Researcher: The target is large ribosomal subunit protein uL5 from the Parcubacteria group, possibly just one domain of it. The site centres on a loop and its neighbouring strands and helices, with an exposed tryptophan amid lysines and arginine.

Target sequence: MSTIDLKKQYQKEIRPVLQKEFSEKNILATPSIKKVVINVGIGKILNNASSSKNAEDLLNDIKKDLSLITGQWPKETKAKKSIASFKIREGQTVGLAVTLRGQKMYDFIVRLIHIVLPRIRDFKGIPLKNLDNYGNLNIGISEASIFPEVNSSVLRHPFGLQITIVTNEKNKEKVVSMLKLLGFPIKIKK

Starting binder, a 93-residue minibinder: DVDEEVEELIELLEKAIKGEIYEDLKEILRKLQKGEDPDEILEDFKKYAKKYGLPYDDSDLEDVEEAESYEEFREFFADLMYNIIMRLIFENQ

The predicted pose of the binder on its target:
């Protein structure tokens, strides 16, 4: 039984195409996705919890859901400075982050492209403005329940995800070509 | 930063386990921090993974073995160790 995965597809098929298309001398300099960073902001949700124990239970629930979505246990992100307008103190947990690389990264990208993005209401493709000048593609998901790994019957503490596709390439033309070959539904208008 | 990332892993490891297994895994993390030979680090890891039955994903190890640069090796190996440590923490709860 043979199964083609996106990591192998990139290495064996997509990277050679990109190398030839852009005349890259070093195959390692060919456009590639370096990592995927998933961020979840939870500072306000934790501040509104009825007790410190309730906040801890909520944080653990969200960590568990995010680990199911990504396949990796998230790290806590903490405030570096107090922010009085948001009632956030220095050292307080304000979010969760997961950095995916390698096989887990490609597996996540497959689920994102083929399951999650099609389930977004009125999805018309990823606009080019989501690609920044540093070669990163930013995708916001407003409800984690859109991921098949999450039990949608648990709606008590919905959360959103900010997904950043980090690449090794700053040239937008090269990045778009790579992303299209990987299957990202990039919306191009003249 | 690599040095800061390794120190965080050692702190997590200390909370997760004690004794001989802690010392052996800490040594591997110190070798990673010093930039020692990837093949030596991998050989030590495989020895201890078998000795202690460490809970790791095959895909994490494959990423480490297929790393195309020293920087990629360090990033993948740190991810491998992070996932092991977090599983050890949850299995002891």
């Amino acid at each position: 039984m043979s199964t083609i995965d996106l990591k192998k597809q990139y290495q064996k098929e997509i990277r050679p195409v990109l190398q030839k298309e852009f005349s890259e001398k070093n195959i390692l300099a060919t456009p590639s996705i370096k990592k995927v960073v998933i961020n979840v902001g939870i500072g306000k949700i934790l501040n509104n919890a009825s007790s410190s124990k309730n906040a801890e239970d909520l944080l653990n629930d969200i960590k568990k859901d995010l680990s199911l979505i990504t396949g990796q246990w998230p790290k806590e992100t903490k405030a570096k400075k107090s922010i009085a307008s948001f009632k956030i103190r220095e050292g307080q947990t304000v979010g969760l982050a997961v950095t995916l690389r390698g096989q887990k990264m490609y597996d996540f990208i497959v689920r994102l492209i083929h399951i999650v993005l099609p389930r977004i209401r009125d999805f018309k493709g990823i606009p080019l403005k989501n690609l920044d000048n540093y070669g990163n593609l930013n995708i916001g998901i407003s409800e984690a329940s859109i991921f098949p790994e999450v039990n949608s019957s648990v709606l008590r503490h919905p959360f959103g995800l900010q997904i950043t596709i980090v690449t090794n390439e700053k040239n937008k033309e090269k990045v778009v070509s790579m992303l299209k070959l990987l299957g990202f539904p990039i919306k191009i208008k003249k | 930063d690599v040095d800061e990332e390794v120190e965080e892993l050692i702190e997590l490891l200390e909370k997760a386990i004690k004794g001989e297994i802690y010392e052996d895994l800490k040594e591997i993390l110190r070798k990673l921090q010093k930039g020692e030979d990837p093949d030596e680090i991998l050989e030590d890891f495989k020895k201890y993974a078998k000795k202690y039955g460490l809970p790791y994903d095959d895909s994490d190890l494959e990423d480490v073995e297929e790393a195309e640069s020293y920087e990629e090796f360090r990033e993948f190996f740190a991810d491998l160790m992070y996932n092991i440590i977090m599983r050890l923490i949850f299995e002891n709860q």

Modeller: Every structure and outcome here is a computed prediction, not an experimental measurement. Each variant is compared with its parent, the best design up to that point.

Researcher: What does N83H do? The binder's Asn83, in helix 5, only grazes the target's Gln72, Trp73 and Lys104.

Modeller: The modelled interface deteriorates sharply, and the binder has no reliable placement. A bulkier ring may fit this arrangement poorly, but there are no dependable contacts to check that against.

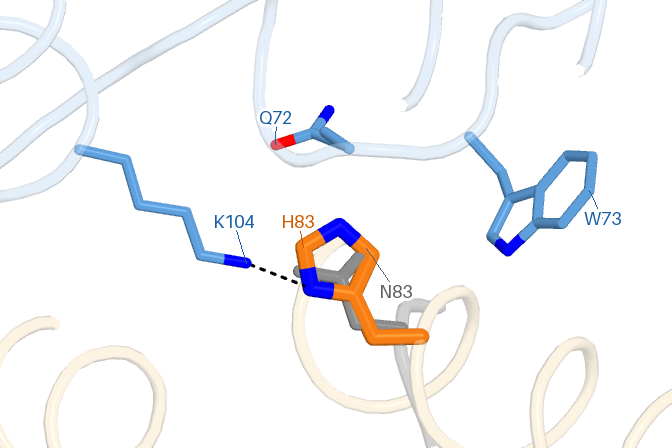
N83H near the target's Gln72, Trp73 and Lys104, with the old side chain gray, the new one orange and target residues blue. Dashes in these pictures mark polar contacts in a single prediction; the text follows the consensus of the predictions, so the two can differ.

Researcher: And E5H? The binder's Glu5, in helix 1, has no consistent contact with the target.

Modeller: Predicted affinity increases, and this variant becomes the parent. His5 hydrogen-bonds to the target's Lys75, which plausibly gives helix 1 a foothold.

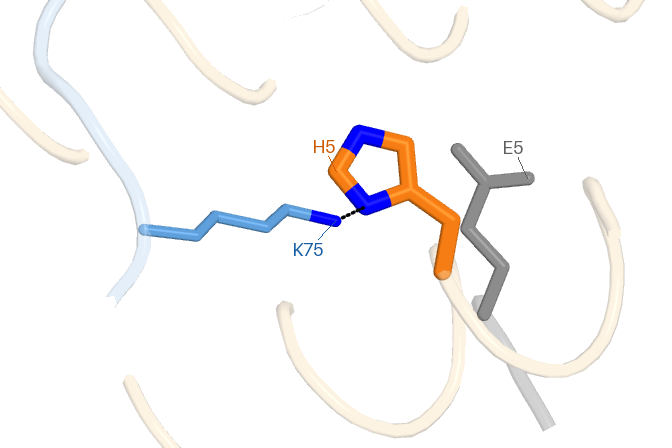
E5H beside the target's Lys75.

Researcher: What about N83H on this parent, where Asn83 still just brushes the same target residues?

Modeller: Predicted affinity decreases steeply. His83 hydrogen-bonds to the target's Gln72 and lies against it and Lys104, but the binder loses the His5 bond to Lys75 and the Tyr82 contact with Gln72. In this setting, making room for the ring seems to disturb other contacts.

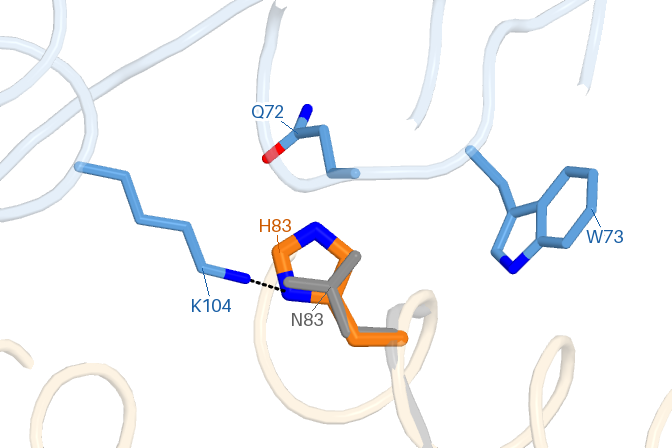
N83H with the target's Gln72, Trp73 and Lys104.

Researcher: R30E reverses a charge in the binder's helix 2, where Arg30 makes no lasting target contact.

Modeller: The modelled interface holds about level, so the parent stays. Glu30 is also out of reach. Elsewhere the binder's Asn83 settles against Gln72 while His5 and Tyr82 lose contacts, with little net effect.

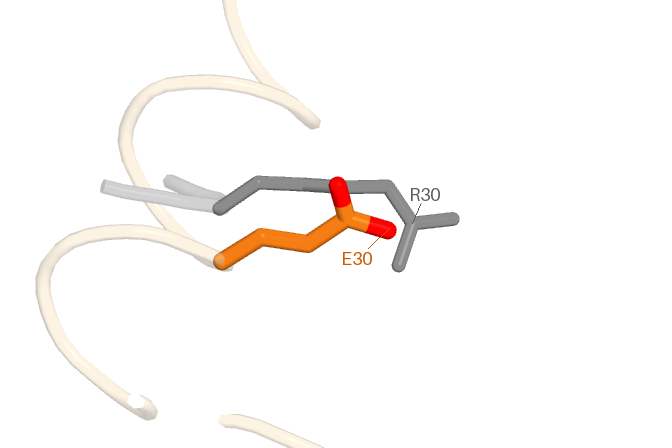
R30E, with no target residue close enough to draw.

Researcher: How about D63N? The binder's Asp63, in helix 4, forms a salt bridge with the target's Lys7, touches Gly102 and Gln103, and hydrogen-bonds to the Gln103 backbone.

Modeller: There is a large decrease in predicted affinity, and the binder's position becomes uncertain. Asparagine has a similar shape but no charge, so this arrangement probably depends on the salt bridge.

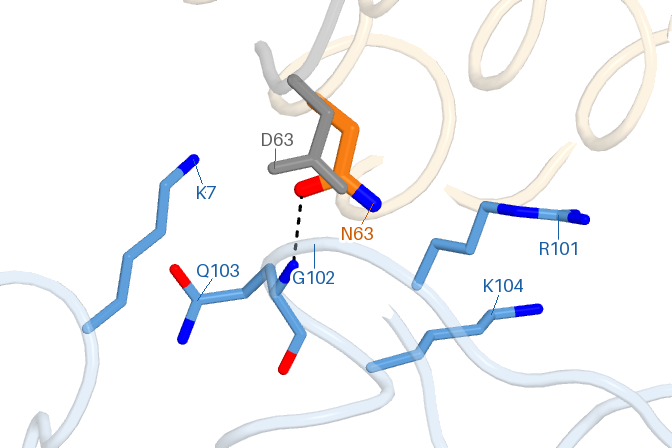
D63N among the target's Lys7, Arg101, Gly102, Gln103 and Lys104.

Researcher: Then E68R, in a binder loop. Glu68 pairs with the target's Arg15 and rests against Leu28.

Modeller: The modelled interface deteriorates badly, again without a trustworthy docking. Replacing a salt bridge with two facing positive charges is the likely cause.

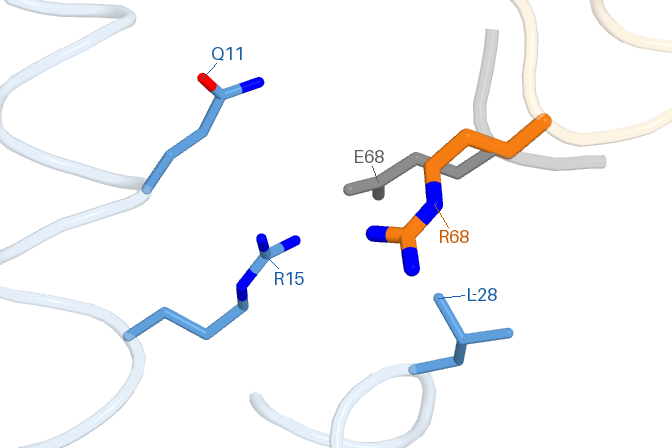
E68R near the target's Gln11, Arg15 and Leu28.

Researcher: F76I/Y82Q/I84V all fall in the binder's helix 5. Phe76 lies against the target's Arg101 and Gly102. Tyr82 touches Gln72, Trp73 and Lys75 and bonds to the Trp73 backbone. Ile84 has no regular target contact.

Modeller: Together they improve the modelled interface and form the new parent. Ile76 keeps the Arg101 contact, Gln82 sits against Trp73 and hydrogen-bonds to the Pro74 backbone, and Val84 stays clear of the target. The binder's Asp79 gains a backbone hydrogen bond with Gln72, although His5 now only touches Lys75 and Glu8 loses its salt bridge there. Smaller side chains may let the helix reseat, but no single substitution can be credited.

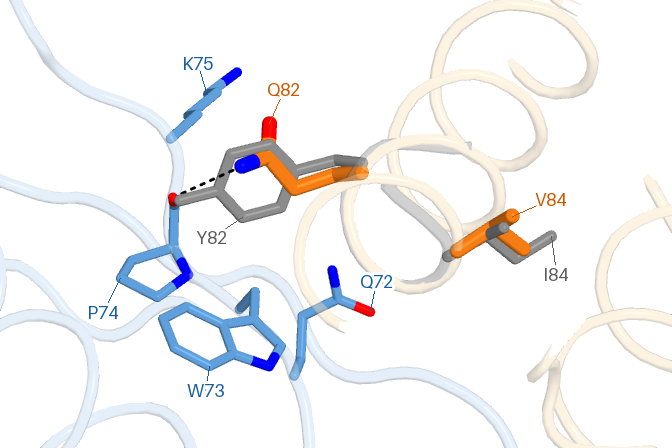
Y82Q and I84V with the target's Gln72, Trp73, Pro74 and Lys75, the old binder laid onto the new pose.

Researcher: What does D63N do here? In this parent, the binder's Asp63 just rests against the target's Arg101.

Modeller: Predicted affinity increases, and D63N is carried forward. Asn63 keeps that contact and adds a hydrogen bond to the Arg101 backbone, while the binder's Asp60 fits against Lys104. With the Lys7 salt bridge already gone, the charge is probably dispensable, and an amide can donate a hydrogen bond where a carboxylate cannot. The same substitution has opposite effects with different partners.

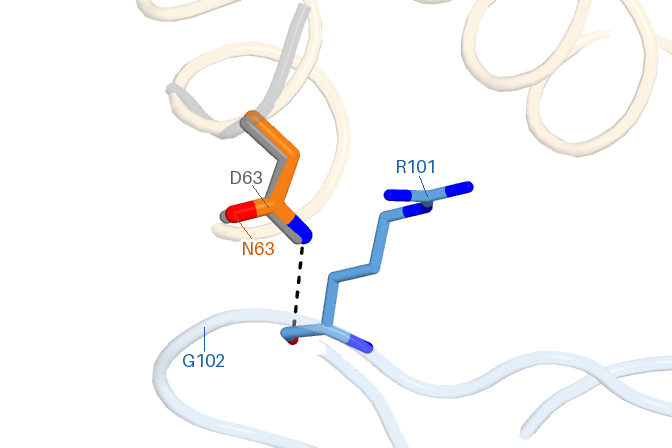
D63N beside the target's Arg101 and Gly102.

Researcher: Consider Q33K/V64L/N83H. The binder's Gln33 in helix 2 and Val64 in helix 4 don't engage the target. Asn83 now lies against the target's Gln72 and hydrogen-bonds to it and to the Gly71 and Trp73 backbones.

Modeller: The modelled interface deteriorates greatly. Lys33 and Leu64 make no target contacts. His83 touches Trp73 and keeps that backbone bond but loses the others, and the Asp79 bond to Gln72 goes too. This variant alone cannot tell us which substitution is responsible.

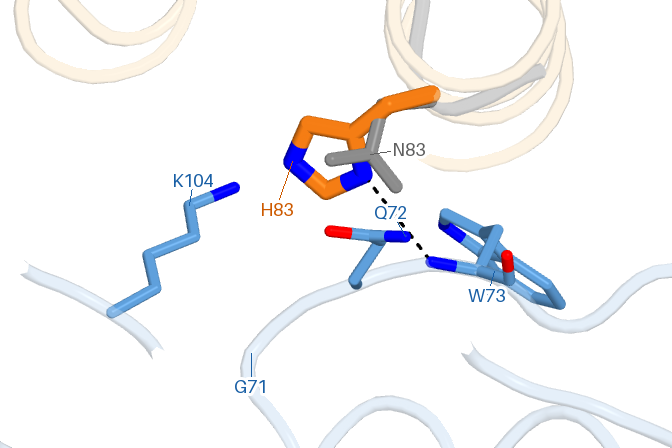
N83H with the target's Gly71, Gln72, Trp73 and Lys104.

Researcher: What happens with M86G? The binder's Met86, in helix 5, lies against the target's Trp73.

Modeller: Predicted affinity decreases. Gly86 hardly reaches the ring, and losses elsewhere include the salt bridge from the binder's Glu72 to Arg101. Glycine removes nonpolar cover from the tryptophan and tends to loosen helices, and either could contribute.

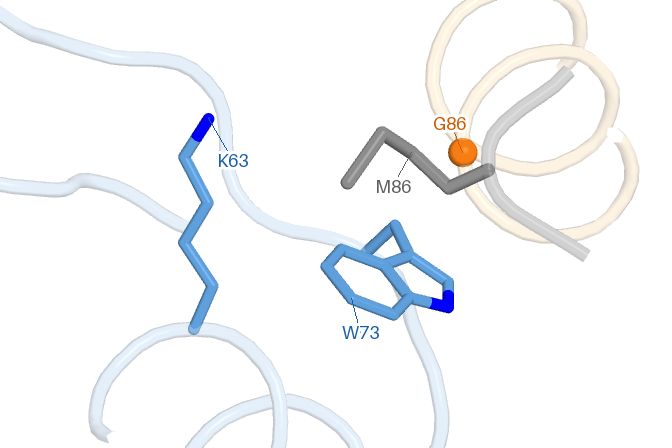
M86G near the target's Lys63 and Trp73.

Researcher: And N83H alone on this parent, replacing the asparagine that bonds to the target's Gly71, Gln72 and Trp73?

Modeller: Predicted affinity is essentially unchanged, and Asn83 stays. His83 touches Gln72 and keeps the Trp73 backbone bond, while the binder's Glu8, Gln82 and Arg87 pick up contacts that may offset those lost. Histidine's cost evidently depends on its surroundings, and the triple variant's drop probably involves Q33K or V64L, perhaps in combination with it.

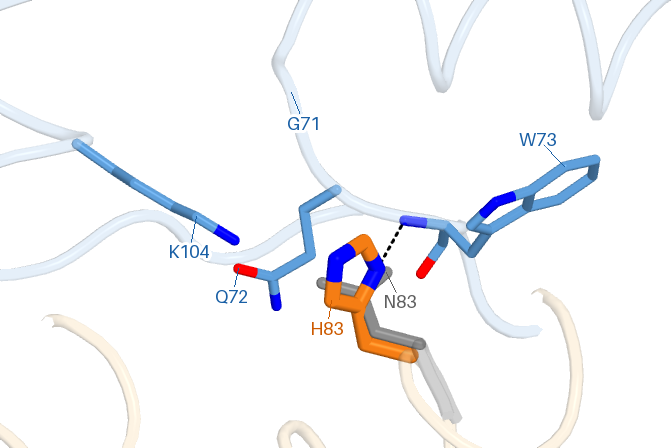
N83H alone, with the target's Gly71, Gln72, Trp73 and Lys104.

Researcher: Take E4P/D60E/E91S. The binder's Glu4, in helix 1, has no stable target contact. Asp60, in helix 4, lies against the target's Lys104 in a salt bridge. Glu91, in helix 5, pairs with Lys64 and hydrogen-bonds to Trp73.

Modeller: This combination makes the modelled interface deteriorate. Glu60 preserves the Lys104 pairing and Pro4 touches nothing on the target, but Ser91 loses both of glutamate's interactions. That loss is a plausible cause, though proline in a helix or the longer acid at position 60 could also matter.

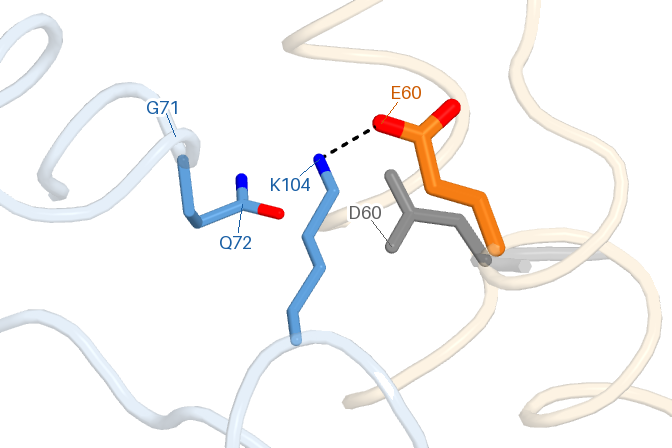
D60E with the target's Gly71, Gln72 and Lys104.

Researcher: How does R30E fare on the present parent? The binder's Arg30 is still away from the target.

Modeller: There is no appreciable change in predicted affinity, and it is not kept. Glu30 makes no contact either, so this position appears to tolerate either charge.

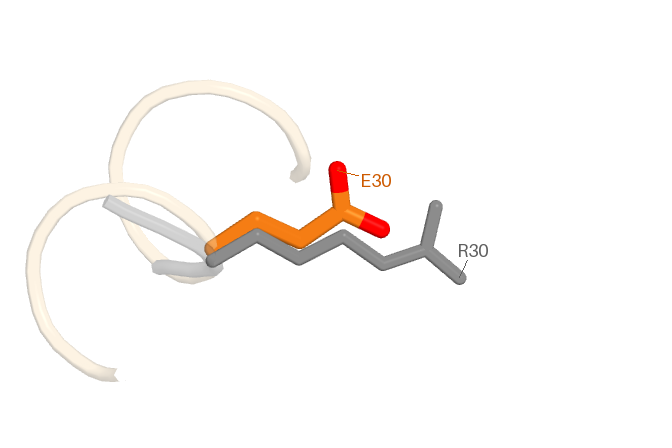
R30E, with no target residue within drawing range.

Researcher: L61I changes the branching of a side chain in the binder's helix 4. Leu61 has no persistent target contact.

Modeller: The modelled interface is much as before, so the parent stands. Ile61 also stays off the target, and the binder merely trades Asp60's close fit against Lys104 for a Gln82 contact with Lys75.

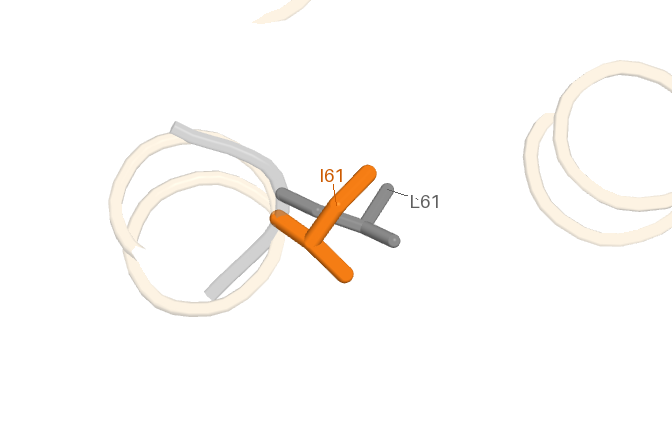
L61I, with no target residue near enough to show.

Researcher: What about R87I? The binder's Arg87, in helix 5, sits close to the target's Lys104, another positive charge.

Modeller: Predicted affinity decreases substantially. Ile87 only skims Trp73, and the binder's Asp79 and Asn83 both lose their hydrogen bonds with Gln72. Any relief from repulsion seems outweighed by disruption along the helix.

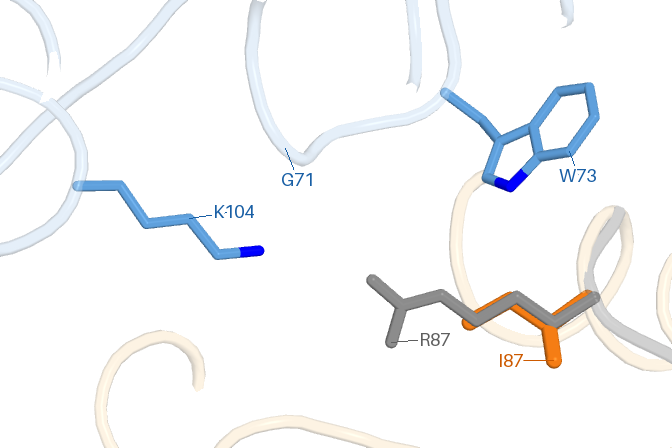
R87I near the target's Gly71, Trp73 and Lys104.

Researcher: And D60Y, replacing the binder's aspartate that nestles against the target's Lys104 and pairs with its charge?

Modeller: The modelled interface deteriorates severely. Tyr60 touches Lys104 and Gln72 and hydrogen-bonds to Gln72, but the salt bridge is gone. So are the Asp79 and Asn83 bonds with Gln72 and the Gln82 bond to Pro74. The large neutral ring probably both forfeits the charge pairing and displaces helix 5 from its partners.

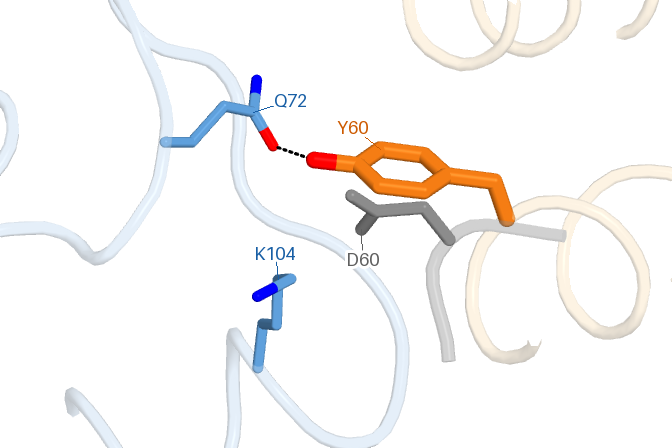
D60Y with the target's Gln72 and Lys104.

Researcher: R87A puts a small residue in place of the binder's Arg87, next to the like charge of the target's Lys104.

Modeller: Here predicted affinity decreases, though less than with isoleucine. Ala87 has no target contact, the binder's Asp60 loosens against Lys104, and Phe90 leaves the target's Asn60. Arginine may help position its neighbours, but its own target contacts don't explain why both replacements do worse.

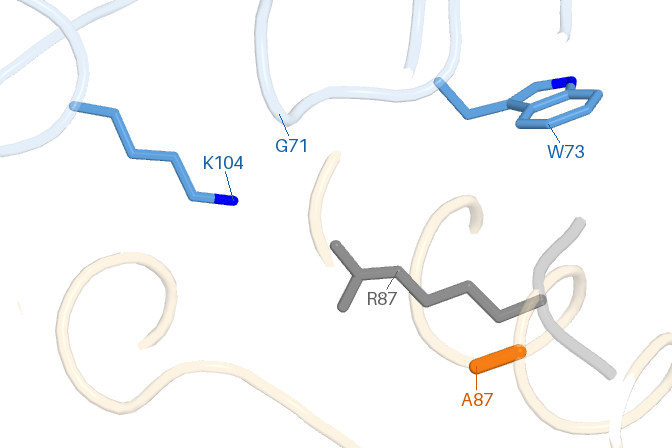
R87A near the target's Gly71, Trp73 and Lys104.

Researcher: Which design comes out best overall?

Modeller: The one carrying E5H/D63N/F76I/Y82Q/I84V. Its modelled interface improves greatly over the start and is predicted with confidence.

Final sequence: DVDEHVEELIELLEKAIKGEIYEDLKEILRKLQKGEDPDEILEDFKKYAKKYGLPYDDSDLENVEEAESYEEFREIFADLMQNVIMRLIFENQ

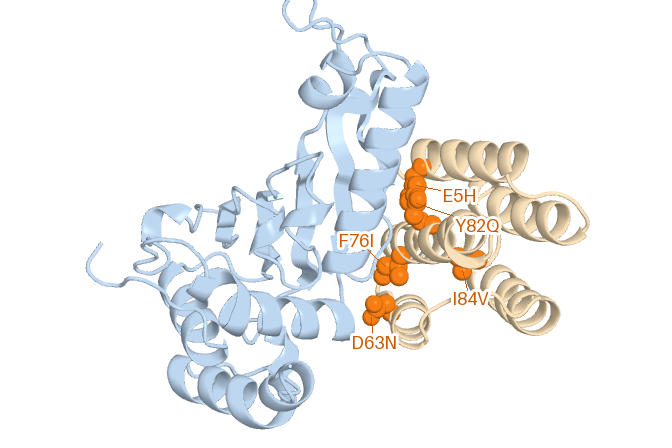
The whole final complex, with the target pale blue, the binder pale orange and side chains that differ from the start as orange spheres.

Researcher: So what does this target want from a binder?

Modeller: The predictions favor acids facing its positive residues. The binder's Asp57 and Asp60 pair with the target's Lys104, Glu72 and Glu75 with Arg101, Glu8 with Lys78, and Glu91 with Lys64. They also favor nonpolar cover for the target's Trp73, supplied by Met86 and Phe90, with Ile76 against Arg101 and His5 against Lys75.

Exposed target backbone suits amides. The binder's Gln82 and Asn83 bond along the loop from Gly71 to Pro74, and Asn63 bonds to Arg101, though position 63 prefers an acid while it faces Lys7.

The predictions argue against a bulky neutral ring at binder position 60, glycine at 86, and a positive charge at 68 when it faces the target's Arg15. Histidine at 83 is at best neutral, and Arg87 is better kept than replaced with isoleucine or alanine, despite its charge. Above all, they disfavor gaining a local contact at the expense of the hydrogen bonds around the target's Gln72.